# Mutating a minibinder against an Acholeplasma acetyltransferase

The target is the [ribosomal protein bS18]-alanine N-acetyltransferase of Acholeplasma, or possibly one domain of it. Its site spans several strands and neighbouring loops, which a 91-residue minibinder meets with helices 2 and 3 and a trailing loop.

Target sequence: MIIKASKEYIKKIIEIELDALGHTLGESFFELEMDNPFSRIYLYEKDNEFVGYISLRIVDEKAELLNFGVKKLYQNQGIGQKIFSFVLEELKKEKVKTLILEVRSKNHTAIHFYQKFGGKKIHELKNYYGDDDAHIYLLEVK

Starting binder: SEEREIKKEARAYKREMRKEAKAKLKELKADPKYKSDVDIYGALYEVIGNEINKDLREMFGGRMPPADLNKLVRAINRNVFLFVDSDKDLD

Structure prediction before any mutation:
């Protein structure tokens, strides 16, 4: 079940980020981001637990993915696909045409996932993460 | 304070790079060589994205923790590209 996040869920988002990604944007970031009118943040609930989330921003006809994660125990169960498909439908409703995202060059699982949804690599940024390069993907919202 | 001065410099830099990115995007959209959003935004990232990454690390390297610098680079890059062809602004 997917819900729109609010400030009461910030600590749950951080738990997901730490479990899934090994780092977090942090409580201070989300306090401000929840007040950002361009922000869209959704949580996925399973077994009375929030196990996945996605954070993105929309300006006019473009969207940018900020973070996306599913807790390790719940990975490889189609949850990531359910979250991403939901977001693509929300983007379509808002008449967004393109979704841009960045992914670590070493994250082959995520790269394959985005390619499956029709994402195309448009560039690489050296040392973008400090310890890794970024691949920049563009996905058309159809 | 040093933190306040960094924020001021970063905001000024972000504003200038958005201006440069808008100008470059207009040039790319007018060039018949670039026929798709993949080609246009790929070229834009090549010029503007690499410049942002390089400039911010030169400007703020040694003035903040490396993890915070990485976050700043990503934040400015994202803002410049997301707002490049819009009248809207986050700040």
């Amino acid at each position: 079940m997917i819900i729109k996040a609010s400030k009461e869920y910030i600590k749950k988002i951080i738990e997901i980020e730490l479990d899934a990604l090994g780092h977090t944007l942090g409580e201070s970031f989300f306090e401000l981001e929840m007040d950002n009118p361009f922000s869209r943040i959704y949580l996925y609930e399973k077994d009375n637990e929030f196990v996945g989330y996605i954070s993105l921003r929309i300006v006019d006809e473009k969207a940018e993915l900020l973070n996306f994660g599913v807790k390790k125990l719940y990975q490889n169960q189609g949850i990531g696909q359910k979250i991403f498909s939901f977001v693509l439908e929300e983007l379509k409703k808002e008449k967004v045409k393109t979704l841009i995202l960045e992914v670590r060059s070493k994250n082959h699982t995520a790269i394959h996932f985005y390619q499956k949804f029709g994402g195309k690599k448009i560039h690489e940024l050296k040392n973008y993460y400090g310890d890794d390069d970024a691949h920049i993907y563009l996905l058309e919202v159809k | 304070s040093e933190e306040r001065e960094i924020k001021k410099e970063a905001r000024a830099y972000k504003r200038e790079m958005r201006k440069e990115a808008k100008a470059k995007l207009k040039e790319l959209k007018a060039d018949p060589k670039y026929k798709s959003d993949v080609d246009i935004y790929g070229a834009l990232y090549e010029v503007i994205g690499n410049e942002i990454n390089k400039d911010l690390r030169e400007m703020f390297g040694g003035r903040m923790p490396p993890a915070d610098l990485n976050k700043l680079v990503r934040a400015i890059n994202r803002n410049v590209f997301l707002f490049v062809d819009s009248d809207k602004d986050l700040d």

The target offers hydrophobic patches at I100/I122/I136 and F38/V59, acids at D60, E64 and E102, and accessible loop backbone from K126 to Y129. All structures and binding effects here are computed predictions, not experimental measurements. Each mutant is compared with the parent, the best design so far.

## 1. R78K

Predicted affinity is about unchanged by R78K. Lysine keeps the salt bridge to target E102, gives up the one to E64, and hydrogen-bonds to the backbone of L65 instead of L66. Arginine's particular network appears dispensable, but the starting design remains the parent.

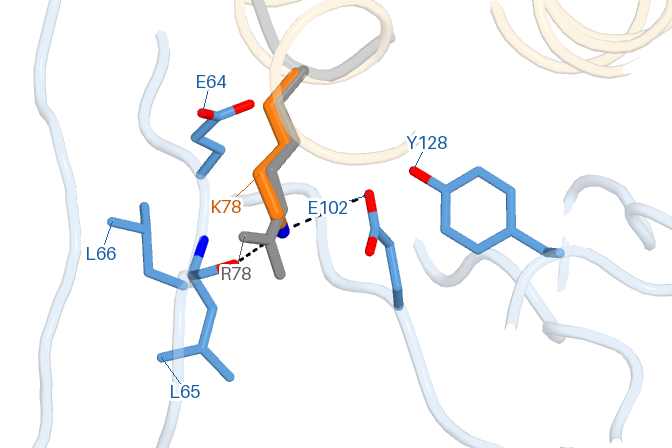
R78K beside target E64, L65, L66 and E102, with the old side chain gray, the new one orange and target residues blue. Throughout, dashed lines are the polar contacts of just the one model drawn; the text goes by what most predictions agree on, which may be fewer bonds.

## 2. F83I/D85S

This mutant is predicted to bind more weakly. Isoleucine loses the ring's contact with target F38 and V59, while serine in the trailing loop cannot replace the salt bridge to target K62. Either loss could be responsible.

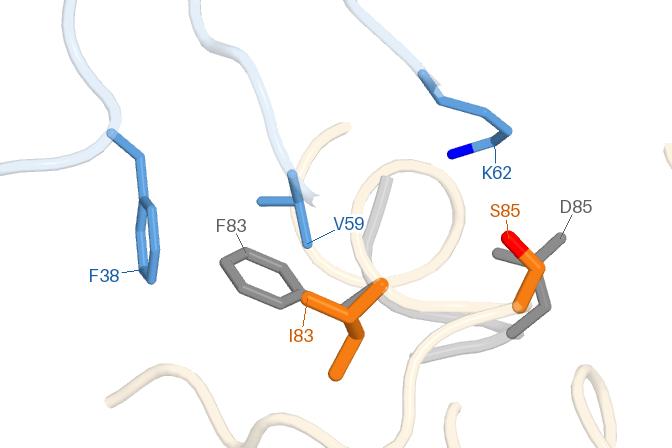
F83I/D85S with target F38, V59 and K62.

## 3. L82F

Predicted affinity falls with L82F. The helix 3 leucine nestles against target R57, V59, K62 and A63, with a backbone hydrogen bond to K62. Phenylalanine lies against A63 and E64 instead, and bonds to the target's Y128 and Y129 backbone disappear. The ring may be too bulky for leucine's place.

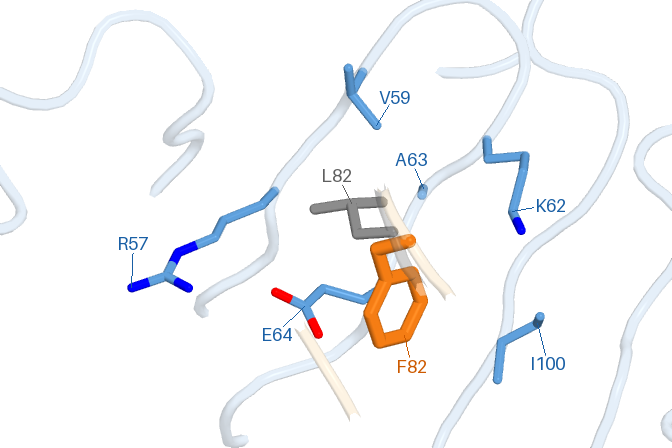
L82F among target R57, V59, K62, A63 and E64.

## 4. V84Y

V84Y is predicted to be harmful. Valine only grazes the target, whereas tyrosine hydrogen-bonds to target N36 and reaches F38, R57 and V59. However, binder F83 leaves that patch, suggesting that the new ring gains its contacts at a neighbour's expense.

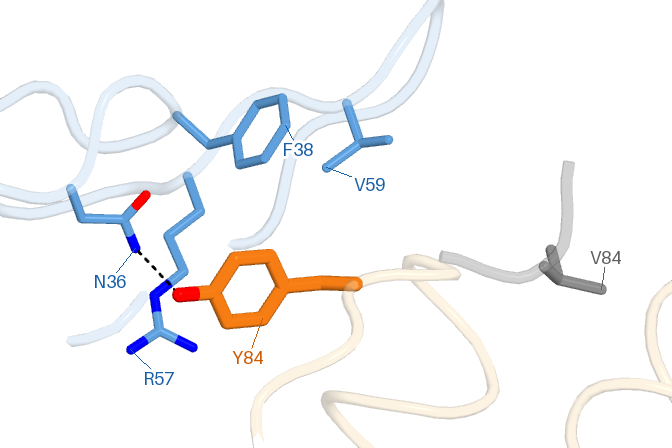
V84Y near target N36, F38, R57 and V59, with the old binder laid onto the new pose.

## 5. N70K/L90A

The pair is predicted to bind more weakly than the parent. Lysine in helix 3 loses asparagine's hydrogen bond to the target Y129 backbone, and nearby contacts with Y128 and Y129 also go. In the trailing loop, alanine retains target F38 but not N36. The two effects cannot be separated.

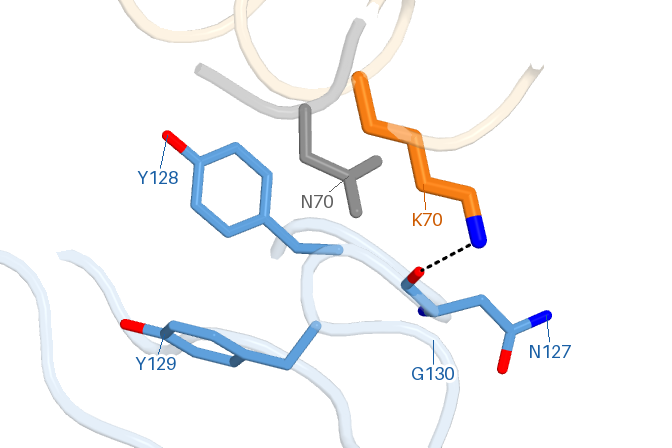
N70K beside target N127, Y128, Y129 and G130.

## 6. Y45E

With Y45E, predicted affinity falls. The helix 2 tyrosine covers target I100, I122, H123, L125 and I136, while glutamate reaches only H123 and I136. A smaller, charged side chain probably suits this largely hydrophobic surface poorly.

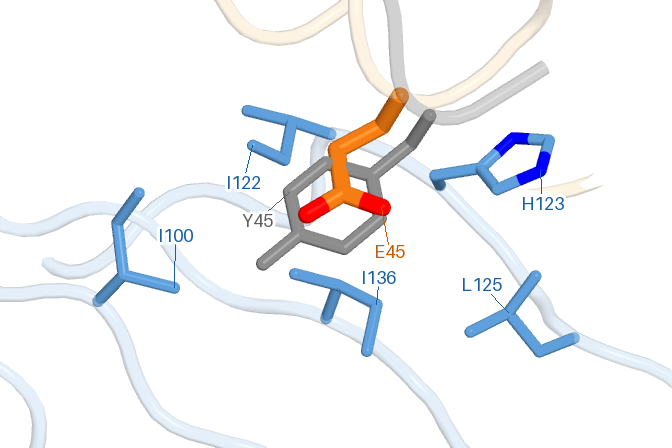
Y45E against target I100, I122, H123, L125 and I136.

## 7. N50D

The N50D mutant is predicted to bind more tightly. Asparagine in helix 2 merely brushes target H123, E124 and L125, but aspartate hydrogen-bonds to H123. Carboxylates are good acceptors, which may explain the gain despite binder R74 losing its salt bridge to target E102. This mutant becomes the parent.

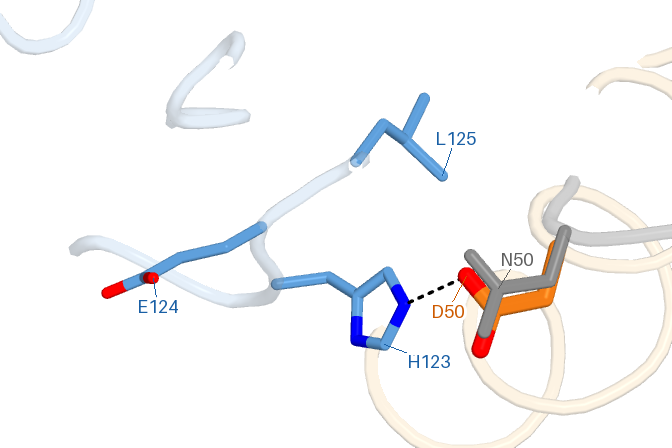
N50D alongside target H123, E124 and L125.

## 8. D37E/S86A

Together these mutations are predicted to be harmful. The longer glutamate reaches target T98, but alanine lacks the hydroxyl that bonds to target D60. Binder K88 also loses its D60 salt bridge and F38 contact, so serine may help position the trailing loop.

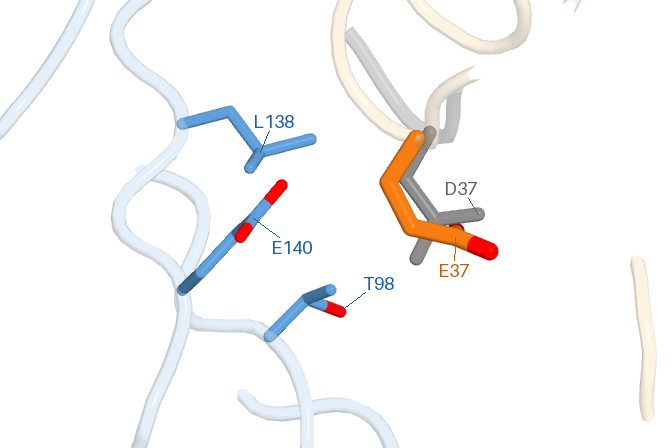
D37E near target T98, L138 and E140.

## 9. R57S/N77E

Predicted affinity falls sharply for R57S/N77E. Serine loses arginine's hydrogen bonds to the target N127 and Y128 backbone, and glutamate loses asparagine's bond to Y128. Binder N53 releases target K126 as well. Both helices thus loosen their hold on the same loop, a plausible reason for so large a drop.

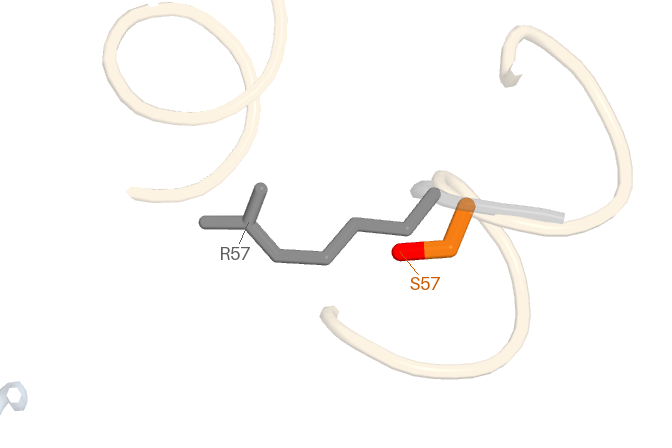
R57S with the old binder laid onto the new pose and no target residue close enough to draw.

## 10. Y41F/E46R

This helix 2 pair is predicted to be harmless. Phenylalanine still rests on target K62 and L138, and arginine touches H123 as glutamate does. Neither the hydroxyl nor the negative charge seems essential. Without a gain, the parent stays.

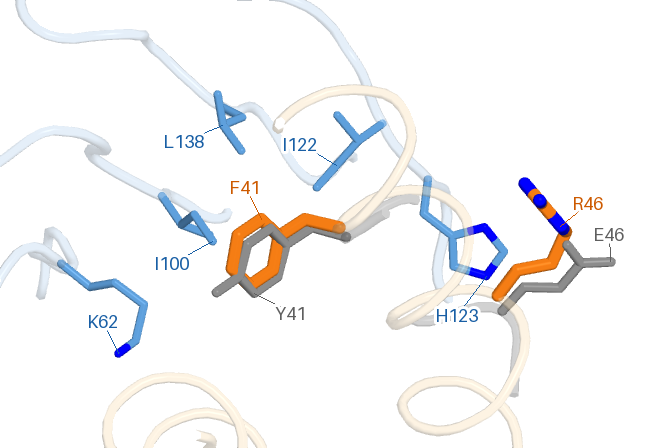
Y41F/E46R with target K62, I100, I122, H123 and L138.

## 11. D37K/N70T

Predicted affinity rises with D37K/N70T. Lysine lies against target T98, which aspartate scarcely reaches, and threonine preserves asparagine's packing and backbone hydrogen bond at target Y129. Binder R74 regains its salt bridge to target E102. Neither mutation can be credited alone, and both join N50D in the parent.

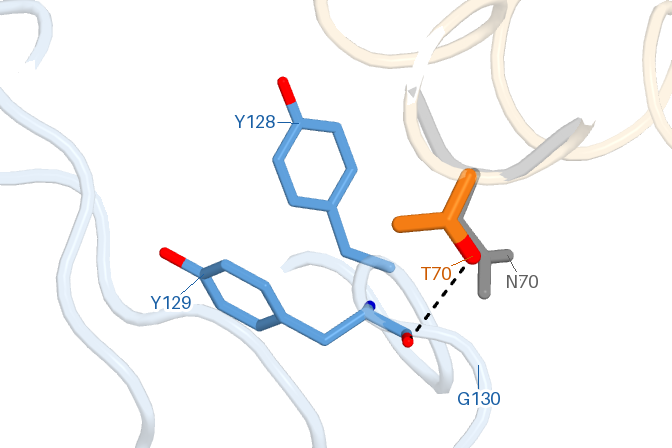
N70T next to target Y128, Y129 and G130.

## 12. Y45V/F83Y

This mutant is predicted to bind far more weakly. Valine retains target H123 but loses I100, I122 and I136, whereas the new tyrosine keeps phenylalanine's contacts with target F38 and V59. Uncovering the isoleucines is the likelier cause, though F83Y may contribute.

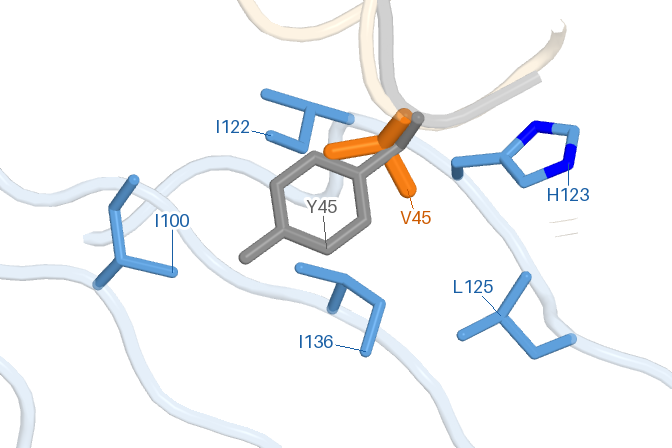
Y45V facing target I100, I122, H123 and I136.

## 13. K37E/Y45F

Predicted affinity holds about level with K37E/Y45F. Phenylalanine keeps tyrosine's contacts with target I100, I122, H123 and I136, suggesting that the ring is what matters. Glutamate still touches target T98 and adds a salt bridge to K62, while binder L82 loses its backbone bond to that lysine. Neither mutation is kept.

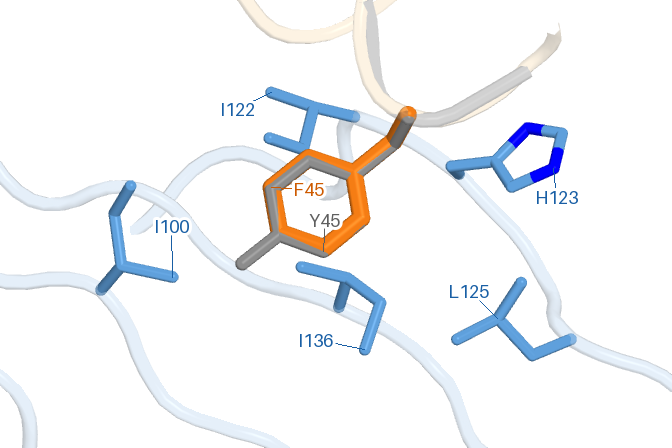
Y45F over target I100, I122, H123 and I136.

## 14. Y41F/R78F

The combination is predicted to be harmless. Binder F41 adds contact with target I100. Binder F78 gives up arginine's polar bonds but lies along target E64, L65, L66 and E102. New hydrogen bonds from binder R74 to target L66 and N67 may compensate, although some contact with Y128 and Y129 is lost. The parent is retained.

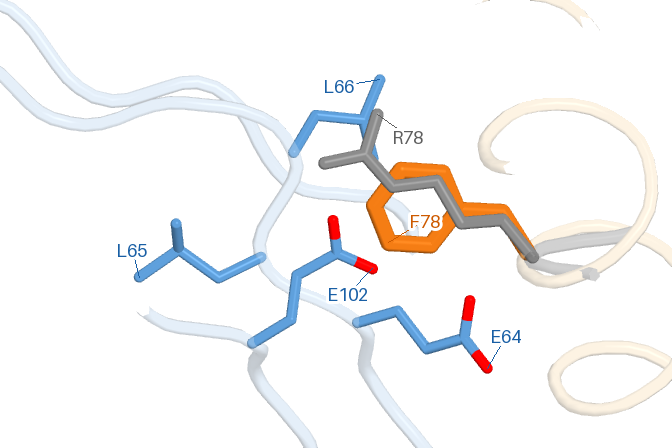
R78F beside target E64, L65, L66 and E102.

## 15. S86N

S86N is predicted to be harmful. Asparagine fails to reproduce serine's hydrogen bond to target D60, and binder K88 loses packing against V59 and D60. This single mutation suggests that the position needs serine's compact geometry as well as polarity.

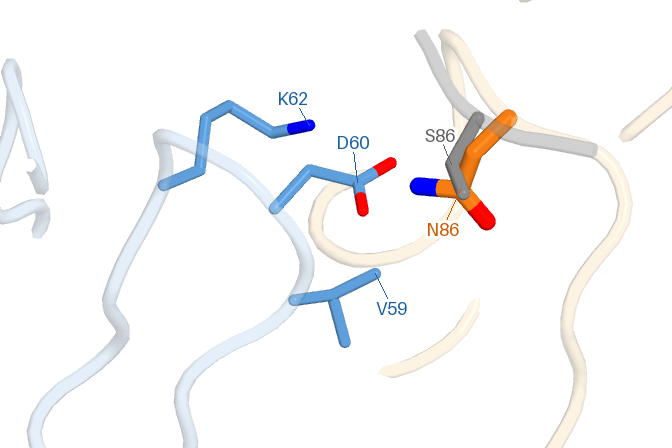
S86N near target V59, D60 and K62.

## 16. S86E/K88D

Predicted affinity falls for S86E/K88D. The hydrogen bond and salt bridge to target D60 vanish, and glutamate places a like charge beside it. Binder D88 has no lasting target contact, and L90 leaves target N36 and F38, consistent with repulsion displacing the trailing loop.

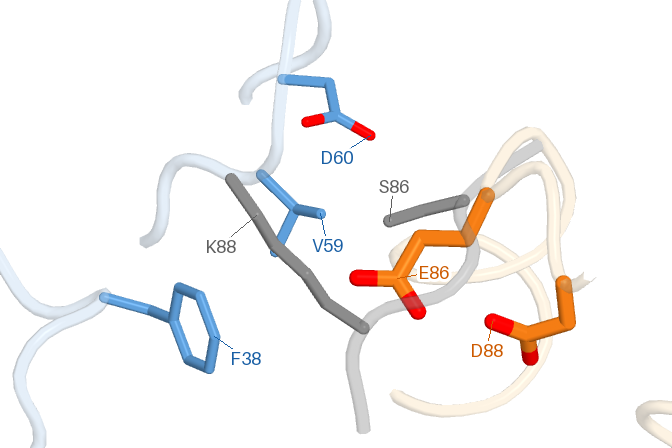
S86E/K88D with target F38, V59 and D60.

## 17. N53W

The N53W mutant is predicted to bind more weakly. Asparagine in helix 2 hydrogen-bonds to the target K126 backbone, while tryptophan only skims that loop. Binder R57 and N77 also lose their hydrogen bonds there, so the large ring probably disturbs its neighbours' fit.

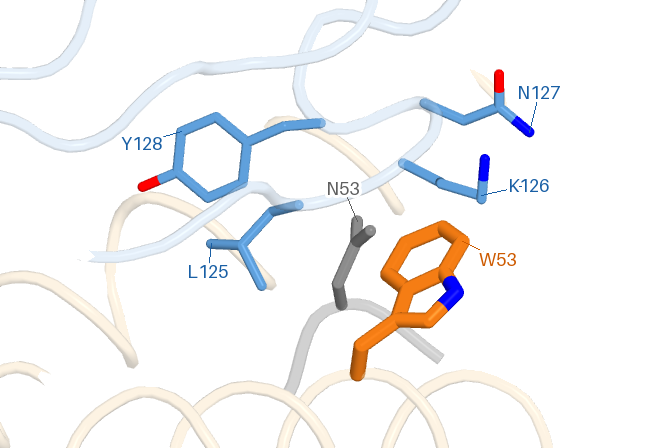
N53W alongside target L125, K126, N127 and Y128.

## 18. M17L/N77R

M17L/N77R is predicted to be harmful. Position 17 in helix 1 has no persistent target contact with either residue. Arginine keeps asparagine's bond to target Y128 and adds L125 contact and an E102 salt bridge, while binder R78 and K88 lose some packing. The contacts do not clearly explain the result.

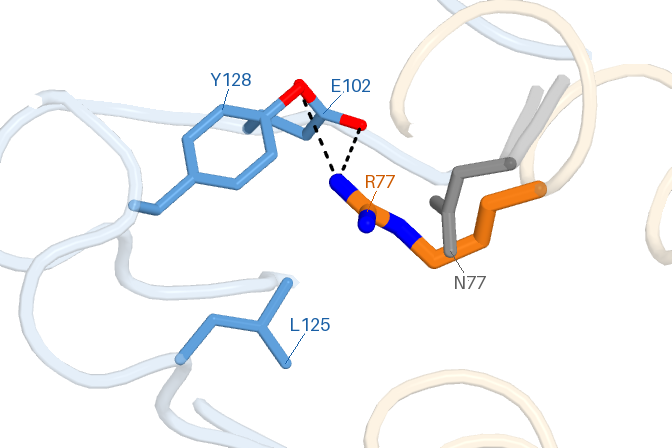
N77R among target E102, L125 and Y128.

## The final design

The best design is mutant 11, carrying D37K/N50D/N70T. It is predicted to bind far more tightly than the starting binder, and its interface is modelled with confidence.

Final binder: SEEREIKKEARAYKREMRKEAKAKLKELKADPKYKSKVDIYGALYEVIGDEINKDLREMFGGRMPPADLTKLVRAINRNVFLFVDSDKDLD

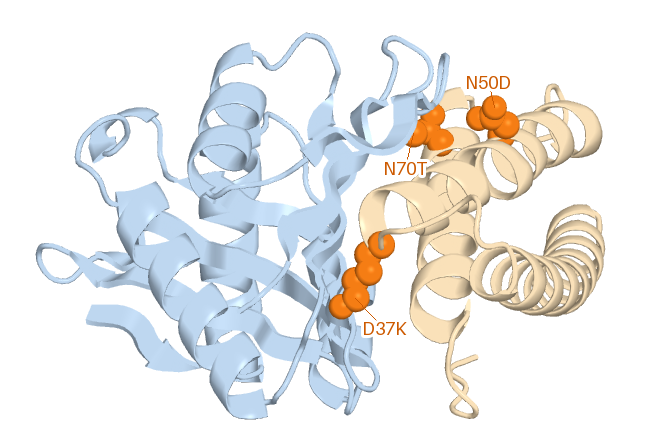
The final complex, with the target pale blue, the binder pale orange and the D37K/N50D/N70T side chains as orange spheres.

## What this target wants from a binder

The predictions favor an aromatic ring at binder position 45 over target I100, I122 and I136, and leucine at 82 against target R57 and V59. Binder F83 covers target F38 and V59, though its replacements are tested only in pairs.

Around this packing, they favor well-placed polar groups: binder D50 for target H123, binder N53, R57 and N77 for the target's K126–Y128 stretch, and binder S86 and K88 for target D60. Binder K37 and T70 are favored as a pair. In the combinations tried, binder positions 41 and 46 accept phenylalanine and arginine respectively, and 78 accepts lysine or phenylalanine.

The predictions disfavor small or acidic residues at binder position 45, bulky rings at 53, 82 and 84, negative charge near target D60, and changes that sacrifice hydrogen bonds to the target's K126–Y129 backbone.